How can an antibody cover exposed hydrocarbon when charged side chains sit right beside it? Burying a nonpolar surface usually pays, while burying a charge without a partner usually costs. This site on a Streptomyces 4'-phosphopantetheinyl transferase family protein mixes both kinds across helices, strands and a loop.

The target sequence is: MHFSLSHSGGGVLLAFAASPVGVDLQRVPNLKVADRVADLLTAEERQELAAHDVLTRPTAFARVWTRKEAYLKGLGMGLGRAPSLDYLGAGEAPVSPAGWCVRDVTAGSGYAAAVAVRLEEVDTI

The starting antibody Fv is: VH: EVQLVQSGAEVKKPGSSVKVSCKASGGTVYNHYTSWVRQAPGQGLEWMGGIYPLFEIINYAQKFQGRVTITADESTSTAYMELSSLRSEDTAVYYCARGDRVLSGDPAFITSWGQGTLVTVSS VL: NFMLTQPHSVSESPGKTVTISCTRSSGSDGPLEVYWYQQRPGSAPTTVIYRNIYRPSGVPDRFSGSIDSSSNSASLTISGLKTEDEADYYCQSLDIILNQAVFGGGTKLTVL

This is the structural model for those sequences.
Amino acid sequence: MHFSLSHSGGGVLLAFAASPVGVDLQRVPNLKVADRVADLLTAEERQELAAHDVLTRPTAFARVWTRKEAYLKGLGMGLGRAPSLDYLGAGEAPVSPAGWCVRDVTAGSGYAAAVAVRLEEVDTI
Amino acid sequence: EVQLVQSGAEVKKPGSSVKVSCKASGGTVYNHYTSWVRQAPGQGLEWMGGIYPLFEIINYAQKFQGRVTITADESTSTAYMELSSLRSEDTAVYYCARGDRVLSGDPAFITSWGQGTLVTVSS
Amino acid sequence: NFMLTQPHSVSESPGKTVTISCTRSSGSDGPLEVYWYQQRPGSAPTTVIYRNIYRPSGVPDRFSGSIDSSSNSASLTISGLKTEDEADYYCQSLDIILNQAVFGGGTKLTVL
């Protein structure tokens, strides 16, 4: 049994799975923080975020960030793996890396959340 | 890998302040949570607080609230911890510590430690 | 607020296996996420286990971590014990309510 825990701004998110799992919960930051942290993302993700206006960009950033952090927590390995190494995207749905399922999770107003679960090898059609 | 290099040992009088530095050699302090942990002679580890500059997060342990100030300087990649109103029981080795991965404000995630700074408070 | 309780000392012979416990105080039934640090005399701590089970690069695989949710505890297990493993060992976890790192009291491992 695997689990992942995240907290932000008084909120807590917890997930359990039979395979490696990561979750992240992030309070939507102000525009200054969002724009500065976005520099750590892939060039393509930065471009996608730059297409958002100032009213929507912090929320879009928080979505990309939680996708990225959930995936990196789910990996649970590798010291210093940079957020710029894996493209997950800023679109409506995340782009899941090979062998993983990354999904946005509905969190209350002013938050973003995501979960990442490693796909099992024993799946059958 | 980053190395955390701390300032040298200090001897202080009661009632004064000390400011310990922690430079992230080969990296930055900006996008990491940096904790400060102390250890009195013959005692265990005690968390004092930490800072995550990117998210504008600063946390202080309740015991040190009002006496500790933690800051960071992005241009020199250095975190600082200042402890005021020093007493003899503040004699300890002071460590900076941090995780190697970018995480949102988790003070418990530690994978790297500085070498420690001995602060001696004596009259 | 919670506390982490460790045995004050443990001892075991070279080549054997030792387990060091870390028990969270009552009043918390949520998942326990634990870190383990080794501190040799006169040295800074080093991380041997993070997030319950993971080893940083350079830590031998004879170091392992586990969680026992039924006893609200974590364990550090060191197999094939070597004299160089003689050190103080600390567990740590996050107090989510206070957003503070909490350390256990430490365990002195003697290898005889």
């Amino acid at each position: 049994m695997h689990f992942s825990l995240s907290h932000s701004g008084g909120g807590v998110l917890l997930a359990f799975a039979a395979s490696p799992v990561g979750v992240d919960l992030q309070r939507v930051p102000n525009l200054k923080v969002a724009d500065r942290v976005a520099d750590l993302l892939t060039a393509e993700e930065r471009q996608e975020l730059a297409a958002h206006d100032v009213l929507t960009r912090p929320t879009a950033f928080a979505r990309v960030w939680t996708r990225k952090e959930a995936y990196l927590k789910g990996l649970g390995m590798g010291l210093g793996r940079a957020p710029s190494l894996d493209y997950l995207g800023a679109g409506e749905a995340p782009v899941s890396p090979a062998g993983w399922c990354v999904r946005d999770v509905t969190a209350g107003s002013g938050y973003a959340a995501a979960v990442a679960v490693r796909l099992e090898e024993v799946d059958t059609i | 890998e980053v190395q955390l290099v701390q300032s040298g040992a200090e001897v202080k009088k009661p009632g004064s302040s000390v400011k310990v530095s922690c430079k992230a050699s080969g990296g930055t302090v900006y996008n990491h949570y940096t904790s400060w942990v102390r250890q009195a002679p013959g005692q265990g580890l005690e968390w004092m607080g930490g800072i995550y500059p990117l998210f504008e997060i600063i946390n202080y342990a309740q015991k040190f609230q009002g006496r500790v100030t933690i800051t960071a300087d992005e241009s020199t990649s250095t975190a600082y911890m200042e402890l005021s109103s020093l007493r003899s029981e503040d004699t300890a080795v002071y460590y900076c510590a941090r995780g190697d991965r970018v995480l949102s404000g988790d003070p418990a995630f530690i994978t790297s430690w500085g070498q420690g700074t001995l602060v001696t408070v004596s009259s | 607020n919670f506390m982490l309780t460790q045995p004050h000392s443990v001892s075991e012979s070279p080549g054997k296996t030792v387990t060091i416990s870390c028990t969270r105080s009552s009043g918390s039934d949520g998942p326990l996420e634990v870190y383990w640090y080794q501190q040799r005399p006169g040295s800074a701590p080093t991380t041997v286990i993070y997030r319950n089970i993971y080893r940083p690069s350079g830590v031998p695989d004879r170091f392992s971590g586990s969680i026992d949710s039924s006893s609200n505890s974590a364990s550090l297990t060191i197999s094939g014990l070597k004299t160089e493993d003689e050190a103080d060992y600390y567990c740590q976890s996050l107090d989510i309510i206070l957003n503070q790192a909490v350390f256990g009291g430490g365990t002195k491992l003697t290898v005889l």

All structures and outcomes here come from computed models of the interface, not from measurements. HC and LC mark the antibody's heavy and light chains, and other residues belong to the target. Numbering is sequential along each chain. Each mutant is made from, and compared with, the parent sequence, the best design so far.

What happens with LC Pro31→Asp + LC Tyr50→Gly?

Predicted affinity decreases sharply. In the parent sequence, the CDR-L1 proline rests on target Leu14 and the framework tyrosine on Leu79. The mutant cannot be placed reliably, so its contacts are unknown. Putting a charge beside one leucine and removing a ring from the other could both be costly.

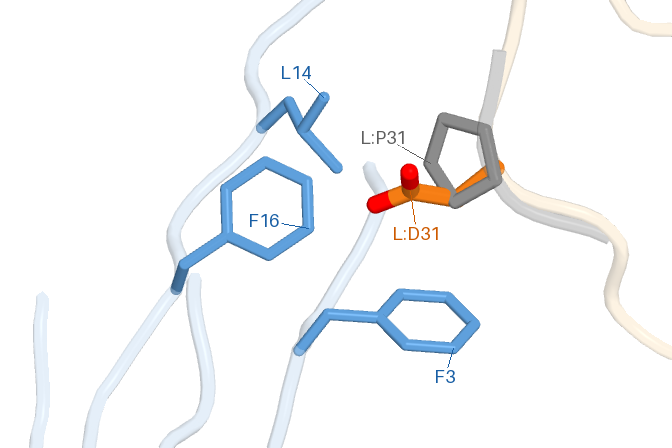
LC Pro31→Asp is overlaid on the parent pose, with the old side chain gray, the new one orange, and target Phe3, Leu14 and Phe16 blue. Each close-up shows one of several predicted models, with close polar atoms joined by dashes; the text goes by what most predictions agree on, which may be fewer bonds.

How does HC Tyr52→His + HC Asp100→Ser fare?

It ranks about the same and is not kept. Neither residue at HC 52, in CDR-H2, steadily touches the target. In CDR-H3, serine only grazes Leu79, where aspartate packed, and HC Glu56 leaves Val33, apparently at little net cost.

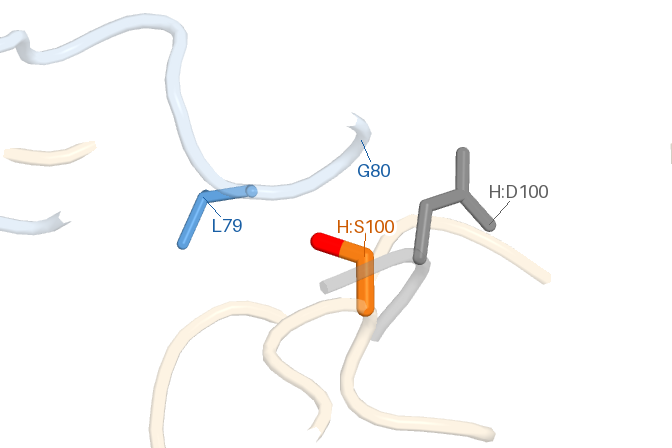
HC Asp100→Ser is shown with target Leu79 and Gly80.

What follows from HC Asn31→Tyr + LC Arg51→Glu?

Predicted affinity hardly moves, so the parent sequence stays. The CDR-H1 tyrosine lies against Val37, whereas asparagine only brushed Leu40. The CDR-L2 glutamate, like the arginine, scarcely reaches Lys73. The antibody shifts, gaining packing on Pro29 but losing some on Trp65 and Leu79, and these changes may cancel.

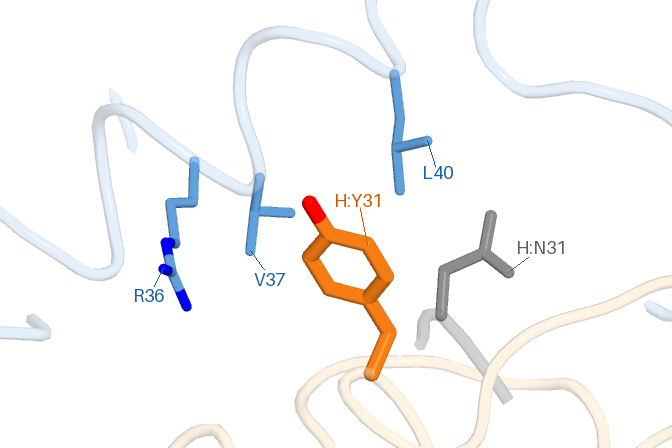
HC Asn31→Tyr appears beside target Arg36, Val37 and Leu40.

Where does HC Leu54→Phe + LC Ile96→Phe rank?

It ranks worse. The CDR-H2 leucine had fitted against Arg36 and Val37, and the CDR-L3 isoleucine against His7 and Val12. A rigid ring may be too bulky at either spot, but there is no dependable model of the mutant complex to show this.

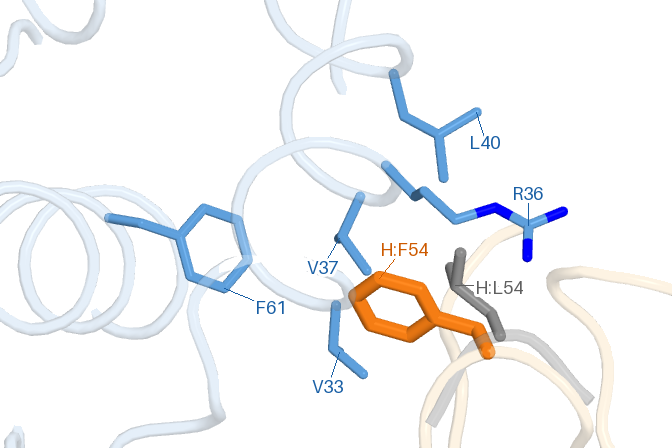
HC Leu54→Phe is overlaid on the parent pose among target Val33, Arg36, Val37, Leu40 and Phe61.

What does HC Glu56→Asp + LC Arg51→Tyr do?

The pair is computed to be roughly neutral and is set aside. The shorter CDR-H2 acid loses the salt bridge to Lys32 and the contact with Val33. In possible compensation, the new tyrosine packs against Lys73, LC Tyr50 hydrogen-bonds to the Gly76 backbone, and LC Asn52 meets Phe3.

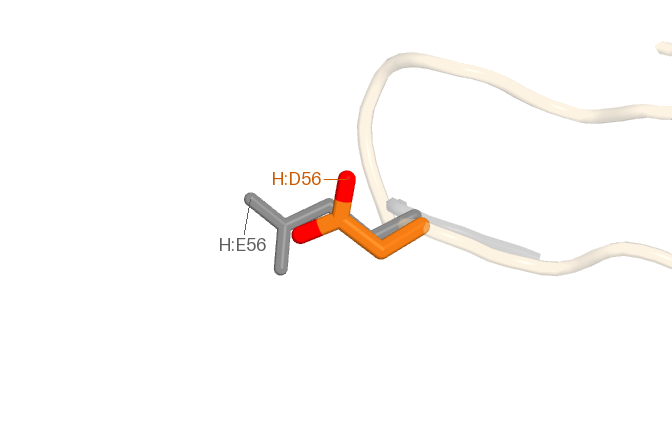
HC Glu56→Asp is shown with the parent antibody overlaid on the mutant pose.

How does the calculation treat HC Ala108→Ser + HC Thr111→Ser?

It finds little difference, and neither CDR-H3 swap is retained. HC 108 still has no steady partner, and HC 111 still skims Leu79. In a shifted pose, HC Arg101 gains a salt bridge to Glu69 while HC Tyr30 loses its hydrogen bond to Arg36, part of a seemingly even trade.

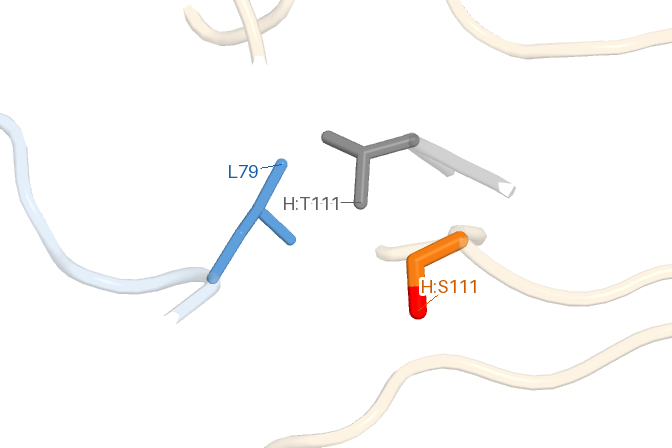
HC Thr111→Ser is drawn next to target Leu79.

What is the effect of LC Arg51→Asn + LC Leu94→Gly?

It is predicted to impair binding. The arginine lay at the edge of Lys73 and Gly76, and the CDR-L3 leucine covered His7. The mutant's pose is uncertain. Since other swaps at LC 51 were tolerated, losing the leucine side chain is the likelier cause.

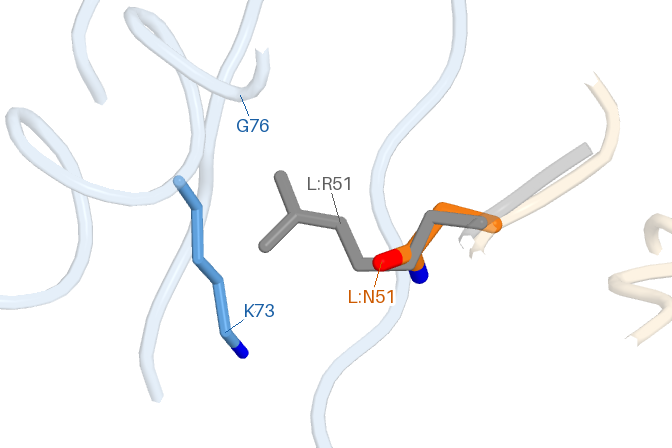
LC Arg51→Asn is shown with target Lys73 and Gly76.

What comes of HC Asp100→Ser + LC Gly30→Ile?

Predicted affinity increases, and this mutant becomes the parent sequence. Glycine had no steady contact, but isoleucine extends from CDR-L1 onto Leu5 and Val12 in the target's strands, while neighboring LC Pro31 gains Phe16. Serine again touches Leu79 more lightly than aspartate did. Because that swap appeared earlier in a neutral pair, the new nonpolar packing probably explains the gain, although the isoleucine is not tested alone.

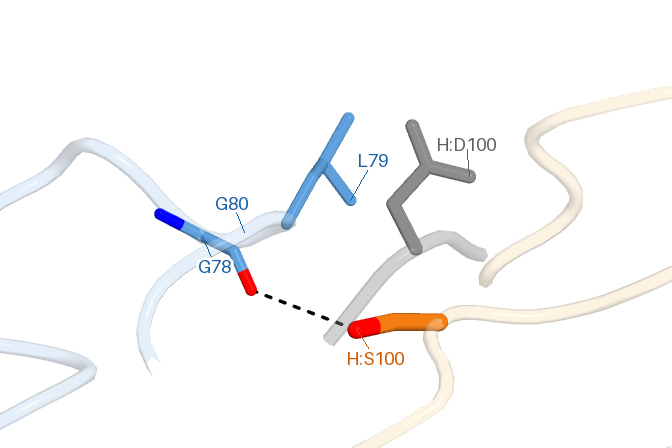
HC Asp100→Ser appears with target Gly78, Leu79 and Gly80.

How does HC Pro53→Leu + HC Gly105→Thr compare?

It is favored by the calculation, and both swaps join the parent sequence. Proline only brushed Arg36, whereas the backbones of HC Leu53 and HC Leu54 now hydrogen-bond to it. Threonine lightly touches Gln26 and Trp65, where glycine had no steady contact. Nearby, HC Arg101 settles against Glu69 and HC Val102 against Leu40. Replacing proline or glycine changes a loop's preferred shapes, so either swap may work by repositioning its neighbors.

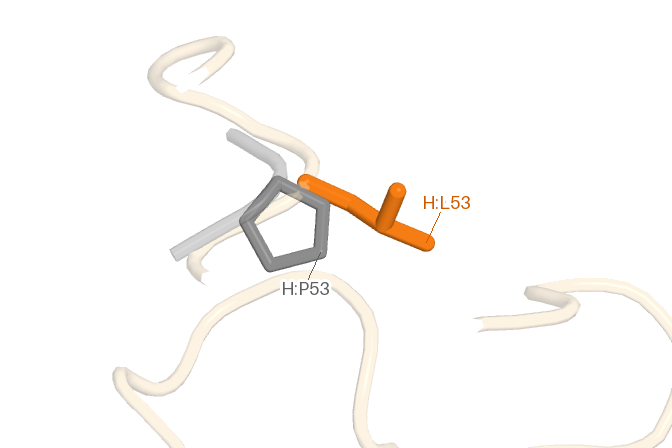
HC Pro53→Leu is seen in close-up.

What does the calculation make of HC Leu103→Asn + HC Phe109→Arg?

The pair is strongly disfavored. The CDR-H3 leucine nestled among Trp65, Lys68, Glu69 and Pro83, its backbone hydrogen-bonded to Trp65, while asparagine makes only glancing contacts. Phenylalanine covered Leu79, but arginine finds no steady partner, and the pose shifts. Both polar replacements probably sacrifice useful nonpolar burial.

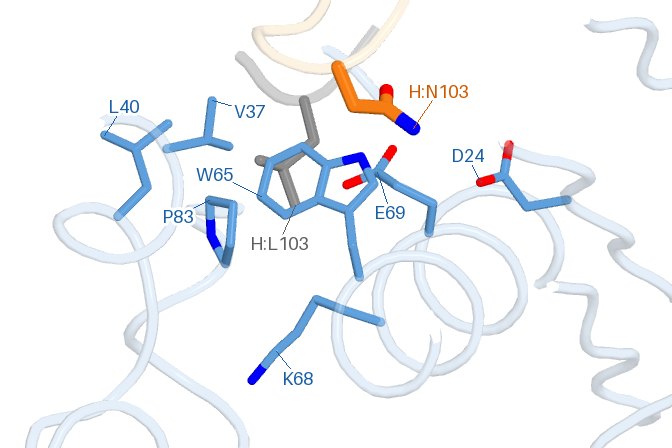
HC Leu103→Asn is shown among target residues including Asp24, Trp65, Lys68, Glu69 and Pro83.

What about HC Leu54→Asp + HC Leu103→Ile?

This mutant ranks far worse. Aspartate keeps the backbone hydrogen bond to Arg36 and adds a salt bridge, but gives up Leu40. Isoleucine merely grazes Glu69 and Lys73, losing leucine's hold on Trp65, and HC Arg101 parts from Glu69. Isoleucine branches closer to the backbone, suggesting that shape matters at HC 103 as well as hydrophobicity, though the aspartate may share the blame.

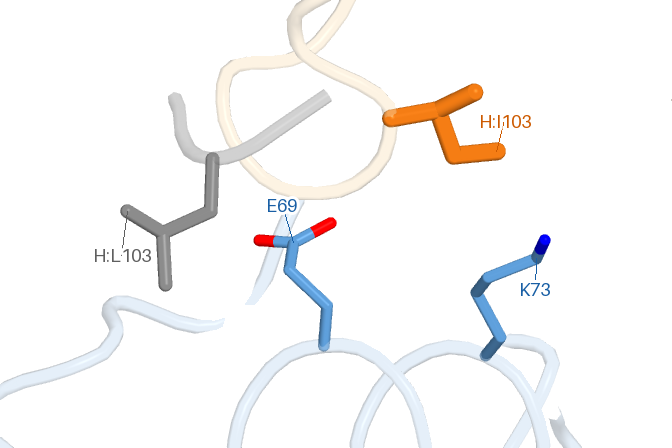
HC Leu103→Ile appears with target Glu69 and Lys73, the parent antibody overlaid on the mutant pose.

How does HC Thr111→Ser + LC Leu94→Trp turn out?

It is computed to be unfavorable. Threonine packs against Leu79 in this parent sequence, and serine, a methyl group smaller, loses that contact. Tryptophan stays on His7 and adds a hydrogen bond. Meanwhile Arg36 trades its bonds with HC Leu54 and HC Glu56 for ones with HC Tyr30 and HC Glu74. The serine, tolerated earlier, may cost more now that there is packing to lose.

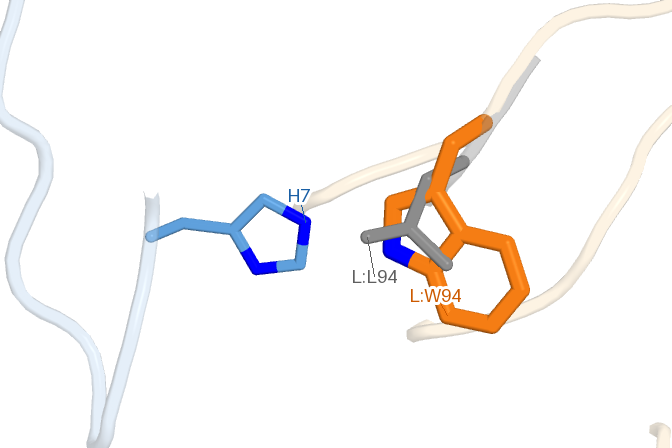
LC Leu94→Trp is drawn beside target His7.

What results from HC Ser100→Arg + LC Leu94→Arg?

A large decrease in predicted affinity follows. The arginines preserve their predecessors' contacts with Leu79 and His7, and the LC one adds a hydrogen bond to His7. Elsewhere, hydrogen bonds from HC Leu103 to Trp65 and LC Arg51 to Ser4 disappear, and LC Ile30 leaves Val12. Accommodating long, charged side chains may disturb the wider fit.

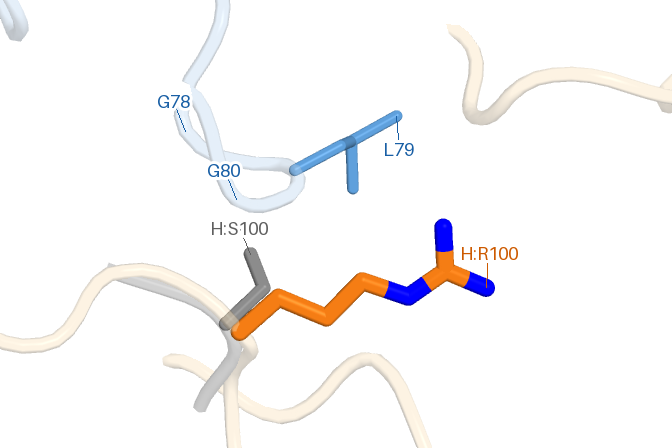
HC Ser100→Arg is shown with target Gly78, Leu79 and Gly80.

Where does HC Asn31→Val + LC Pro31→Val stand?

It ranks much worse. The HC swap loses only a faint touch on Leu40, and the LC valine meets Phe3 and Leu14 as proline did, so local contacts explain little. The cost may lie in CDR-H2, where HC Leu54 loses Leu40 and its hydrogen bond to Arg36, and HC Phe55 moves from Val37 to Val33.

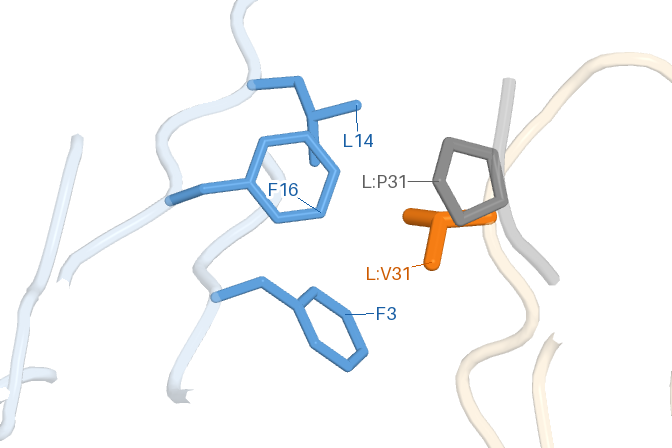
LC Pro31→Val appears with target Phe3, Leu14 and Phe16.

What changes with HC Phe55→Met + HC Arg101→Trp?

Predicted affinity decreases. Methionine retains phenylalanine's contacts with Val37 and Trp65. Tryptophan keeps Leu72 and reaches Arg81, Ala82 and Pro83, but cannot replace arginine's salt bridge to Glu69. HC Val102 also leaves Leu40, and LC Arg51 loses its bond to Ser4. The added packing apparently fails to repay these losses.

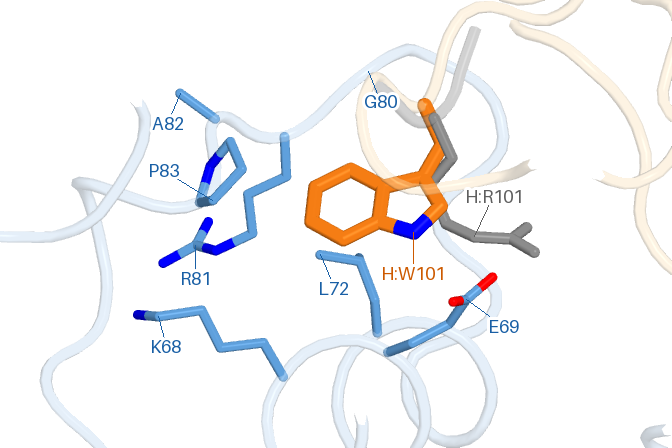
HC Arg101→Trp is drawn among target residues including Glu69, Leu72, Arg81, Ala82 and Pro83.

How does HC Val102→Phe + HC Ser104→Tyr perform?

It is predicted to impair binding severely. Phenylalanine keeps valine's contacts with Leu40 and Pro83 and adds Ala82, while tyrosine, like serine, hardly touches Glu69. However, HC Leu54 and HC Leu103 lose their backbone hydrogen bonds, and HC Arg101 no longer packs against Glu69. The larger rings may push CDR-H3 out of position.

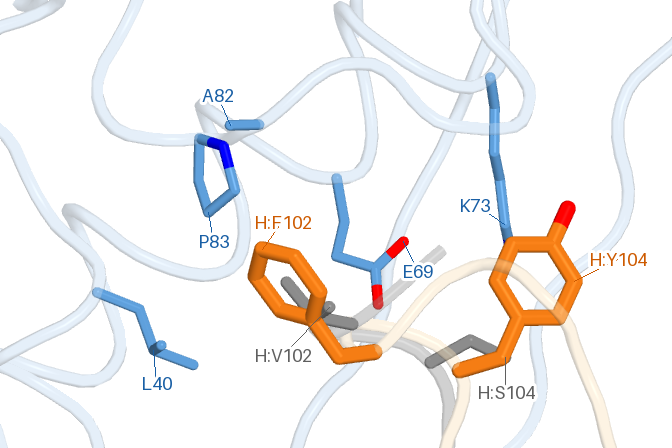
HC Val102→Phe + HC Ser104→Tyr is shown with target Leu40, Glu69, Lys73, Ala82 and Pro83.

The best design overall carries HC Pro53→Leu + HC Asp100→Ser + HC Gly105→Thr + LC Gly30→Ile. It ranks far better than the start, and its interface is modelled with confidence.

Its sequence is: VH: EVQLVQSGAEVKKPGSSVKVSCKASGGTVYNHYTSWVRQAPGQGLEWMGGIYLLFEIINYAQKFQGRVTITADESTSTAYMELSSLRSEDTAVYYCARGSRVLSTDPAFITSWGQGTLVTVSS VL: NFMLTQPHSVSESPGKTVTISCTRSSGSDIPLEVYWYQQRPGSAPTTVIYRNIYRPSGVPDRFSGSIDSSSNSASLTISGLKTEDEADYYCQSLDIILNQAVFGGGTKLTVL

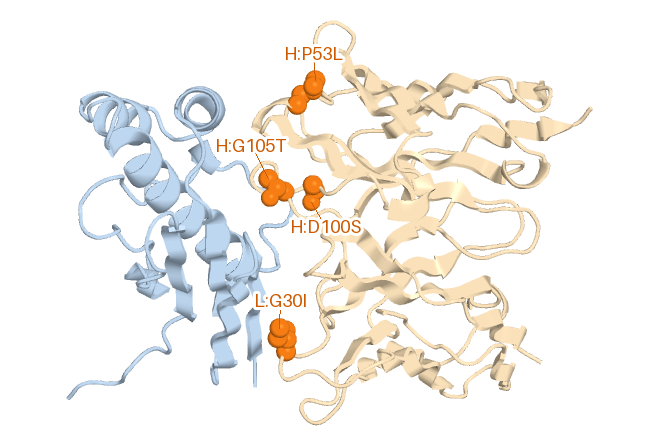
The final complex shows the target in pale blue and the antibody in pale orange, with side chains that differ from the start as orange spheres.

The predictions favor a binder that fits nonpolar side chains closely to this target and pairs the charges beside them. On the helices, that means leucine at HC 103 against Trp65, with HC Leu54, HC Phe55 and HC Val102 covering Val37 and Leu40. HC Arg101 pairs with Glu69, HC Glu56 reaches Lys32 and Arg36, and the CDR-H2 backbone hydrogen-bonds to Arg36. On the strands, the favored side chains are aliphatic: LC Ile30 on Leu5 and Val12, LC Pro31 on Phe3 and Leu14, and LC Leu94 and LC Ile96 on His7. Loop residue Leu79 is surrounded by the rings of HC Phe109 and LC Tyr50 and the smaller HC Ser100 and HC Thr111.

Because the swaps came in pairs, individual preferences remain inferences. The calculation disfavors mutants that make the nonpolar contacts polar, change the branching at HC 103, or add large rings at HC 54, HC 101, HC 102, LC 94 or LC 96. An extra hydrogen bond or salt bridge does not raise predicted affinity in these mutants when the surrounding fit is lost.